A phenylalanine on one of the helices of MobC, a bacterial plasmid mobilization protein, sits where a stretch of hydrophobic side chains meets an arginine-rich loop. The binder here is a 64-residue, three-helix minibinder modelled against that surface. Every structure and effect on binding below is a computed estimate, with nothing measured.

Target sequence: MKIKPSALRNSRRKPDNPEENLTERITFRLTSAEKNQLSMKAKERGIKLSLLCRLIVMRRRIPDRSPQTLQWFRDLVGMKNNLNQIAHYLNTTKEPDQWAIEAIRFIASEIDKAKNTLTYSSHE

Starting binder: DEDEIAFRLEKFFIKKIKKAKNLKEAIEIGMEAIDIAEKNDLFPEFADVFSTFSEQLRRLLKKL

In silico complex, binder last:
């Protein structure tokens, strides 16, 4: 069964066009074990079961909103000031010195480490 | 729909990061992505944006 593509929106919080809202429904049956497995997957990711099912059907990436992943995102926000300082330094420098190189390498490592341990790939 | 907008923003930032010519440009784009993700609650949807960001930082570092 084909599911109508989601309508475009300018913002996640303010649809410009009513047709861009989710208006259609499908119904299907599952065994108790299947529903429990899907419910567990949704809980682990911190999202609603209906959203999980839609993302699977549309072959979309399933976001991870678990407390651990949200902490990783807060850490990324905390890195913005460091990234901004490096960008300003690089604006006046053709060749970054060793501290800037190591700072950039550290930031890249922190992004990879947290993402690799907390992303949804472990539950798909 | 909200998920379609998030998907388009994700693709936009991935493309923009991959086109960054130097470390300064990549860092500025990464900061923009973090800001937009924070303001719009899109961090989980942007996971691949941030993976691409770290990968591009490493690629540009190797050119030094």

That phenylalanine is target F73. Binder helices 2 and 3 cover it and the hydrophobic surface around target L76, L83, I104 and I111, while acidic binder residues meet the target's arginines. Each design mutates the working design, meaning the best so far, and is compared with it.

## Design 1: E38Q and E45Q

The E38Q/E45Q variant is predicted to behave as an equivalent of the starting binder. On helix 2, Q38 keeps the contact with target V77 but loses the salt bridge to K80. On helix 3, Q45 gives up the target's R65 and P63 and only grazes R61. These salt bridges look dispensable, perhaps because water competes for exposed charges. The start remains the working design.

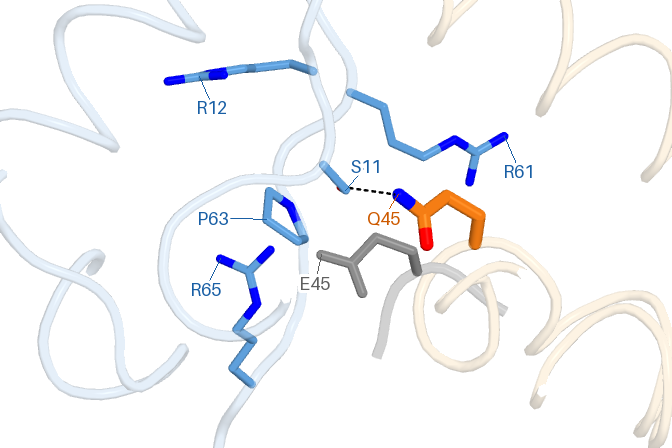
E45Q near target R61, P63 and R65, with the old side chain gray, the new one orange and target residues blue. Throughout, dashed lines are the polar contacts of just the one model drawn; a bond that most other predictions lack is treated as absent in the text.

## Design 2: D1S and S54A

For D1S with S54A, the predicted binding call is unchanged. Binder position 1 has no lasting target contact either way. On helix 3, A54 still nestles against target A108 and I111 but cannot make serine's hydrogen bond to D112, so that bond appears optional. Neither mutation is kept.

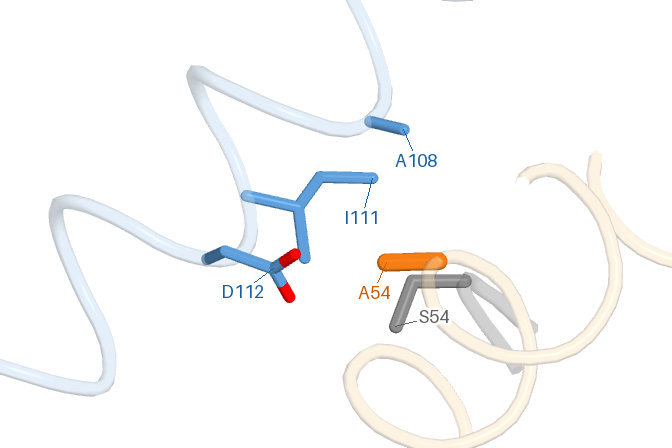
S54A beside target A108, I111 and D112.

## Design 3: I34F

I34F hurts predicted binding. Binder I34, on helix 2, rests against target V77 and K80. The phenylalanine keeps K80 and reaches L76 and L83, but leaves V77, and binder F43 loses its own contact with target L76. The larger ring probably disturbs packing that was already snug. Isoleucine stays.

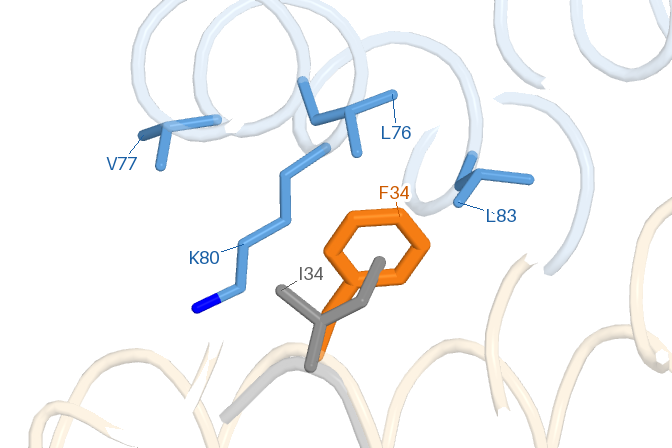
I34F among target L76, V77, K80 and L83.

## Design 4: R8E and D41Q

The R8E/D41Q variant is expected to engage the target about as strongly as the working design. Binder position 8, on helix 1, makes no persistent contact with either charge. In the loop after helix 2, D41 has a salt bridge and a backbone hydrogen bond with target R65; Q41 has neither, and the binder shifts on the target. That link seems replaceable, but the pair is not adopted.

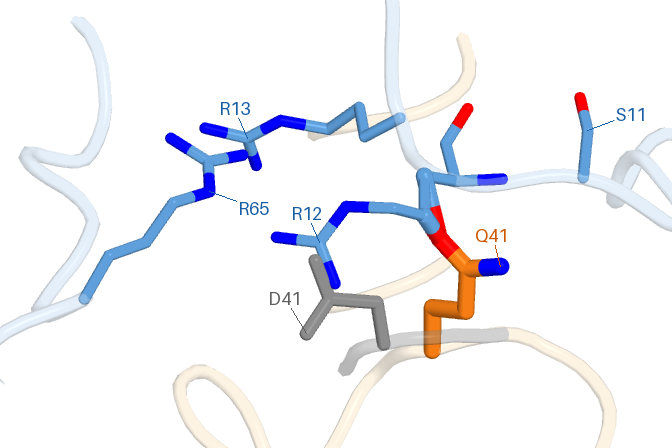
D41Q with target S11, R12, R13 and R65.

## Design 5: S51F

S51F behaves as an improved binder in the model. The small serine on helix 3 touches only target K115, whereas the phenylalanine also reaches W72, I111, A114 and L118. Elsewhere, binder I34 picks up target L76, and binder E4 pairs with target R54. The likely explanation is that the ring buries a hydrophobic patch that serine leaves open. S51F enters the working design.

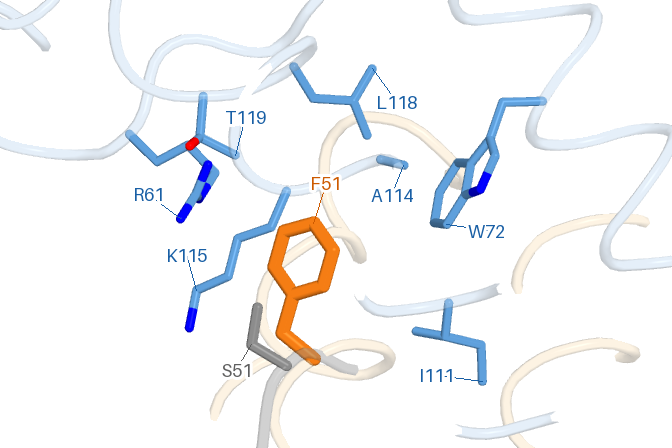
S51F with target W72, I111, A114, K115 and L118.

## Design 6: I5V and M31I

With I5V and M31I, the computed call is no change. V5, on helix 1, merely brushes target L8. On helix 2, I31 preserves methionine's contacts with target L83 and N84 and adds K80. A branched hydrophobe apparently does the same job as a flexible one here, and the working design stays as it is.

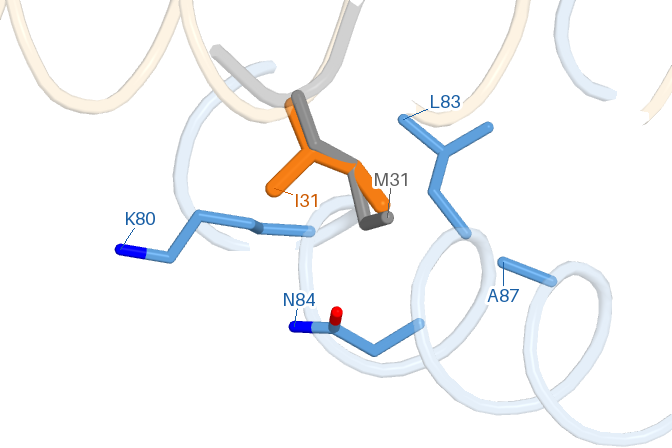
M31I next to target K80, L83, N84 and A87.

## Design 7: F43L and F51L

Together, F43L and F51L neither help nor hurt predicted binding. At the start of helix 3, L43 holds target F73 and V77 but loses L76. L51 retains only target K115 and L118. Meanwhile, binder A47 reaches target L118 and binder F50 reaches F73, which may compensate. An aromatic ring seems inessential at these positions, though both phenylalanines are carried forward.

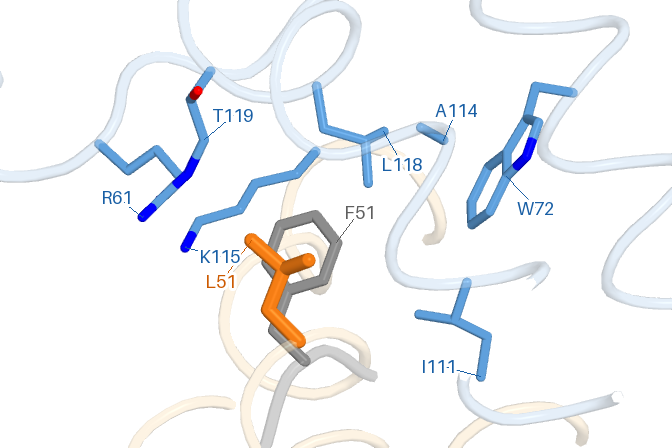
F51L with target W72, I111, A114, K115 and L118.

## Design 8: E45Q and F50V

The E45Q/F50V variant is predicted to engage the target less strongly than the working design. Q45 keeps target P63 but loses the R65 salt bridge. On helix 3, V50 still meets target L76 and adds W72 and I111, yet binder F43 loses L76 and binder P44 loses F73. Since E45Q was tolerated in design 1, I suspect the smaller residue at 50 unsettles its neighbours, but neither mutation is tested alone. Both are dropped.

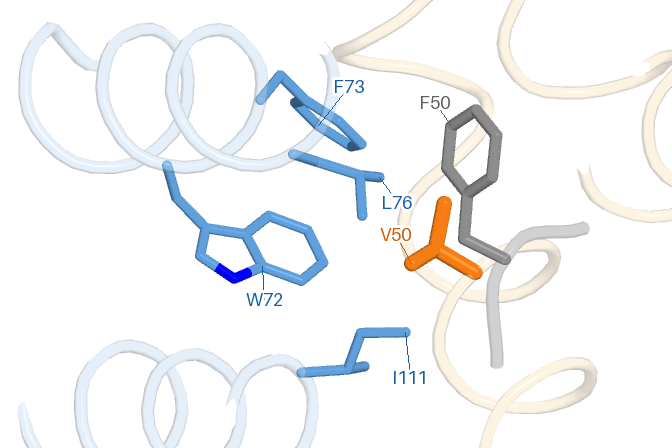
F50V among target W72, F73, L76 and I111.

## Design 9: K24L and F43M

K24L with F43M comes out as a better binder in the prediction. On helix 2, L24 keeps lysine's contacts with target L90 and N91 and adds A87, a largely nonpolar spot that plausibly suits an uncharged side chain. M43 covers target F73, L76 and V77 just as phenylalanine does, and binder F50 gains F73. The credit cannot be divided, and both mutations join the working design.

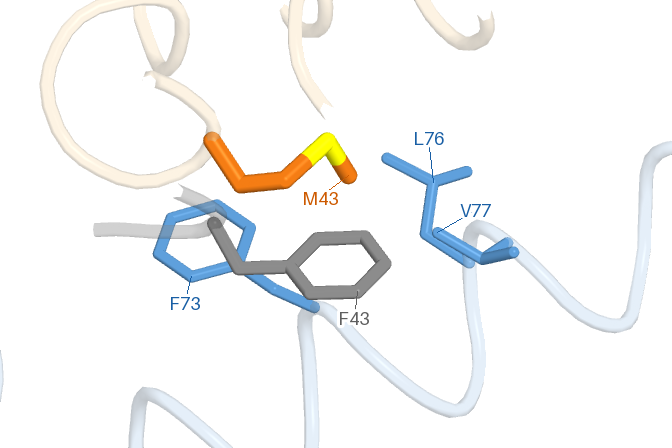
F43M against target F73, L76 and V77.

## Design 10: E2Y and A47I

The modelled call for E2Y plus A47I is level with the working design. On helix 1, Y2 trades a salt bridge with target R9 for contact with P15. On helix 3, I47 sits against target F73, which alanine only skims. However, binder M43 loses target V77 and binder E4 loses R60, so gains and losses may cancel. Neither mutation is retained.

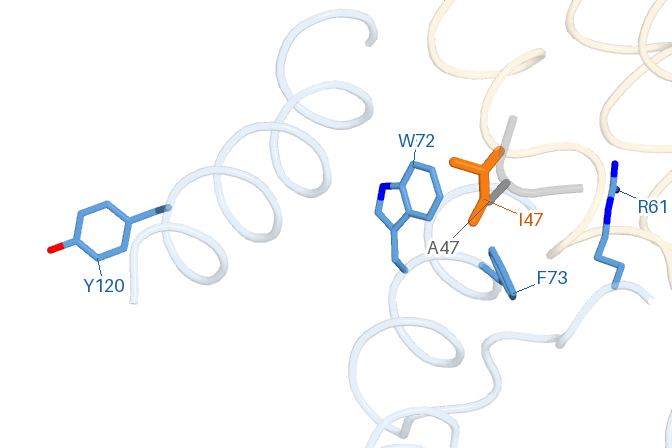
A47I near target R61, W72, F73 and Y120.

## Design 11: E2Y and E38D

E2Y and E38D leave predicted binding about where it is. Y2 again gives up target R9, this time landing on P18, which suggests it has no fixed seat. The shorter D38 still touches target V77 but no longer pairs with K80. As in design 1, that bridge seems expendable. The working design carries on unaltered.

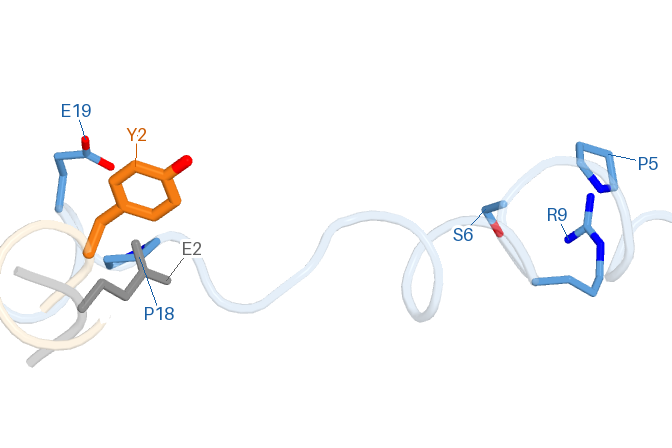
E2Y with target P5, R9, P18 and E19.

## Design 12: D3E and A47I

The D3E/A47I variant is expected to bind as strongly as the working design. On helix 1, the longer E3 switches its salt bridge from target R54 to R60, while binder E4 loses R60. The acids seem simply to exchange partners. I47 reaches target F73 and L118, but again the extra bulk comes with no net gain, and the pair is set aside.

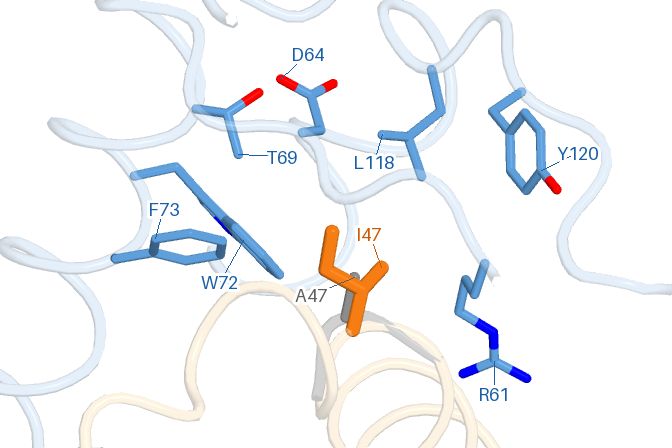
A47I with target R61, W72, F73 and L118.

## Design 13: I34Q

I34Q behaves as a compromised binder in the model. In the working design, I34 touches target L76, V77 and K80. Glutamine keeps only K80, and binder M43 loses target L76 too. A polar amide is probably a poor cover for this greasy surface. Together with I34F, this suggests the position needs both nonpolar character and the right shape, so I34 stays.

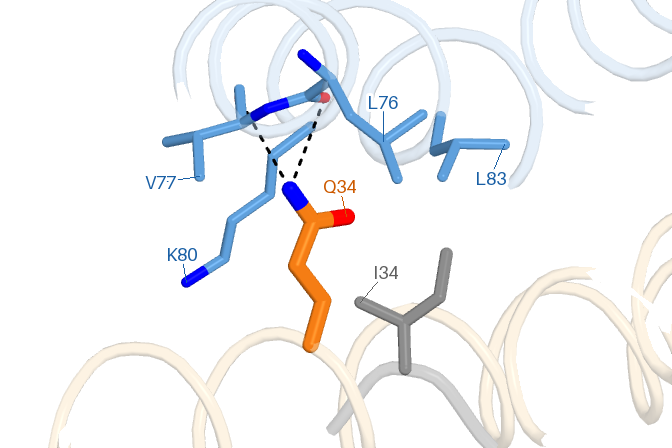
I34Q beside target L76, V77, K80 and L83.

## Design 14: E38D and N40Y

For E38D with N40Y, the predicted call is a tie. D38 once more keeps target V77 and loses the K80 salt bridge. At the end of helix 2, Y40 lies against target P5 and L8, where asparagine hardly reaches P5. These peripheral contacts may be too exposed to add much. Neither mutation goes forward.

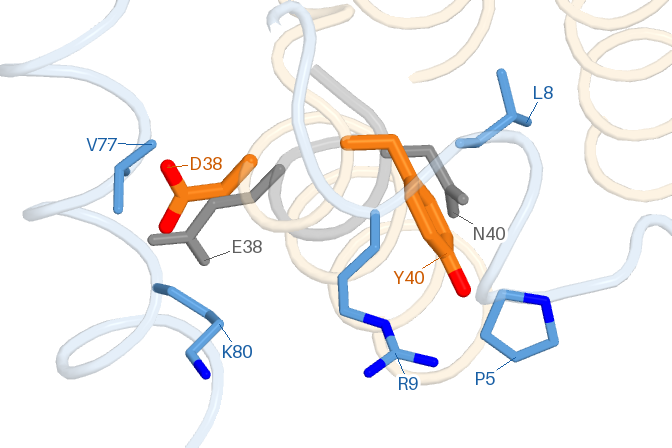
N40Y and E38D with target P5, L8, R9, V77 and K80.

## Design 15: S54I

S54I is computed to hurt binding. Serine hydrogen-bonds to target D112 and the backbone of A108. Isoleucine touches A108, I111 and D112 without those bonds, while binder F51 loses target I111 and binder L61 loses R105. Alanine also lacks the hydroxyl and was tolerated in design 2, so bulk is the likelier problem, perhaps wedging helix 3 away from the target. Serine is kept.

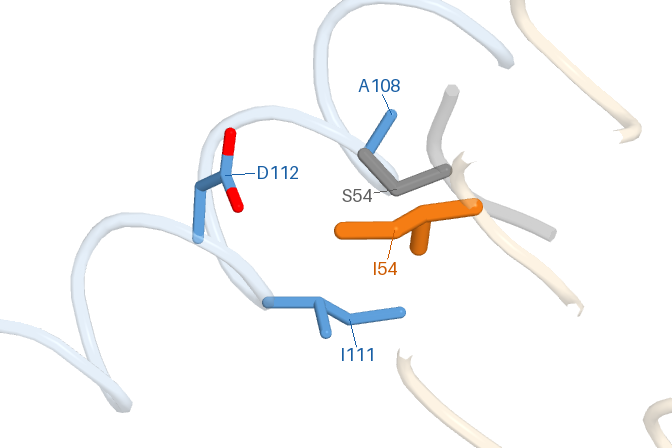
S54I against target A108, I111 and D112.

## Design 16: E2Y and P44E

The E2Y/P44E variant is predicted to engage the target about as well as the working design. Y2 loses target R9 and finds no regular partner. Near the start of helix 3, E44 keeps proline's contacts with target P63 and F73 and adds hydrogen bonds, involving backbone atoms, with R61 and D64. The binder shifts, however, and binder D41 lets go of target R65. This looks like an even trade, and neither mutation is kept.

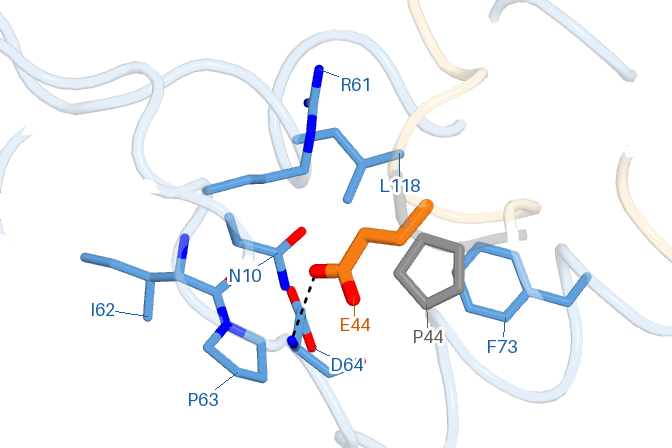
P44E with target R61, P63, D64 and F73.

## What this target wants

The best overall is design 9, which carries K24L, F43M and S51F. It is predicted to bind far better than the start, with a confidently modelled interface.

Final binder: DEDEIAFRLEKFFIKKIKKAKNLLEAIEIGMEAIDIAEKNDLMPEFADVFFTFSEQLRRLLKKL

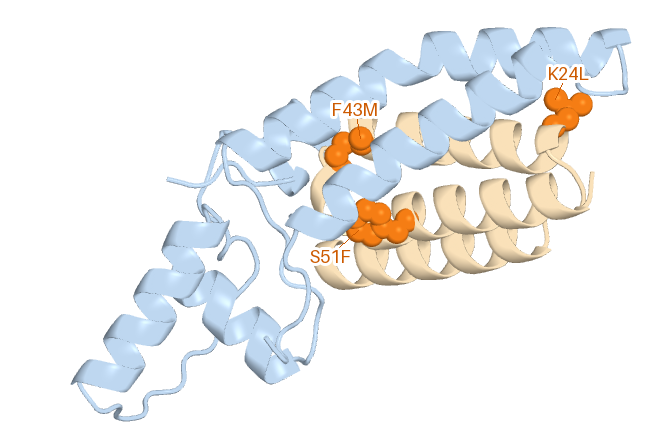
The whole final complex, with the target pale blue, the binder pale orange and side chains that differ from the start as orange spheres.

The predictions favor well-fitted hydrophobic coverage from helices 2 and 3. Binder position 51 wants a sizeable nonpolar side chain facing target K115 and L118: phenylalanine gives the clearest single gain, and leucine holds up alongside F43L. Position 34 favors isoleucine over target L76, V77 and K80. Position 43 accepts several hydrophobes against target F73, with methionine favored in combination with leucine at 24. Position 54 should stay small opposite target A108 and I111. Binder L23, I27, F53, L57 and L61 complete the hydrophobic face, though they are never varied.

Acidic residues complement the target's basic rim, but the salt bridges from binder positions 2, 38, 41 and 45 can each be lost in some design without a predicted cost. The predictions argue against a large ring or a polar amide at 34, a bulky branched residue at 54 and, less certainly, shrinking F50.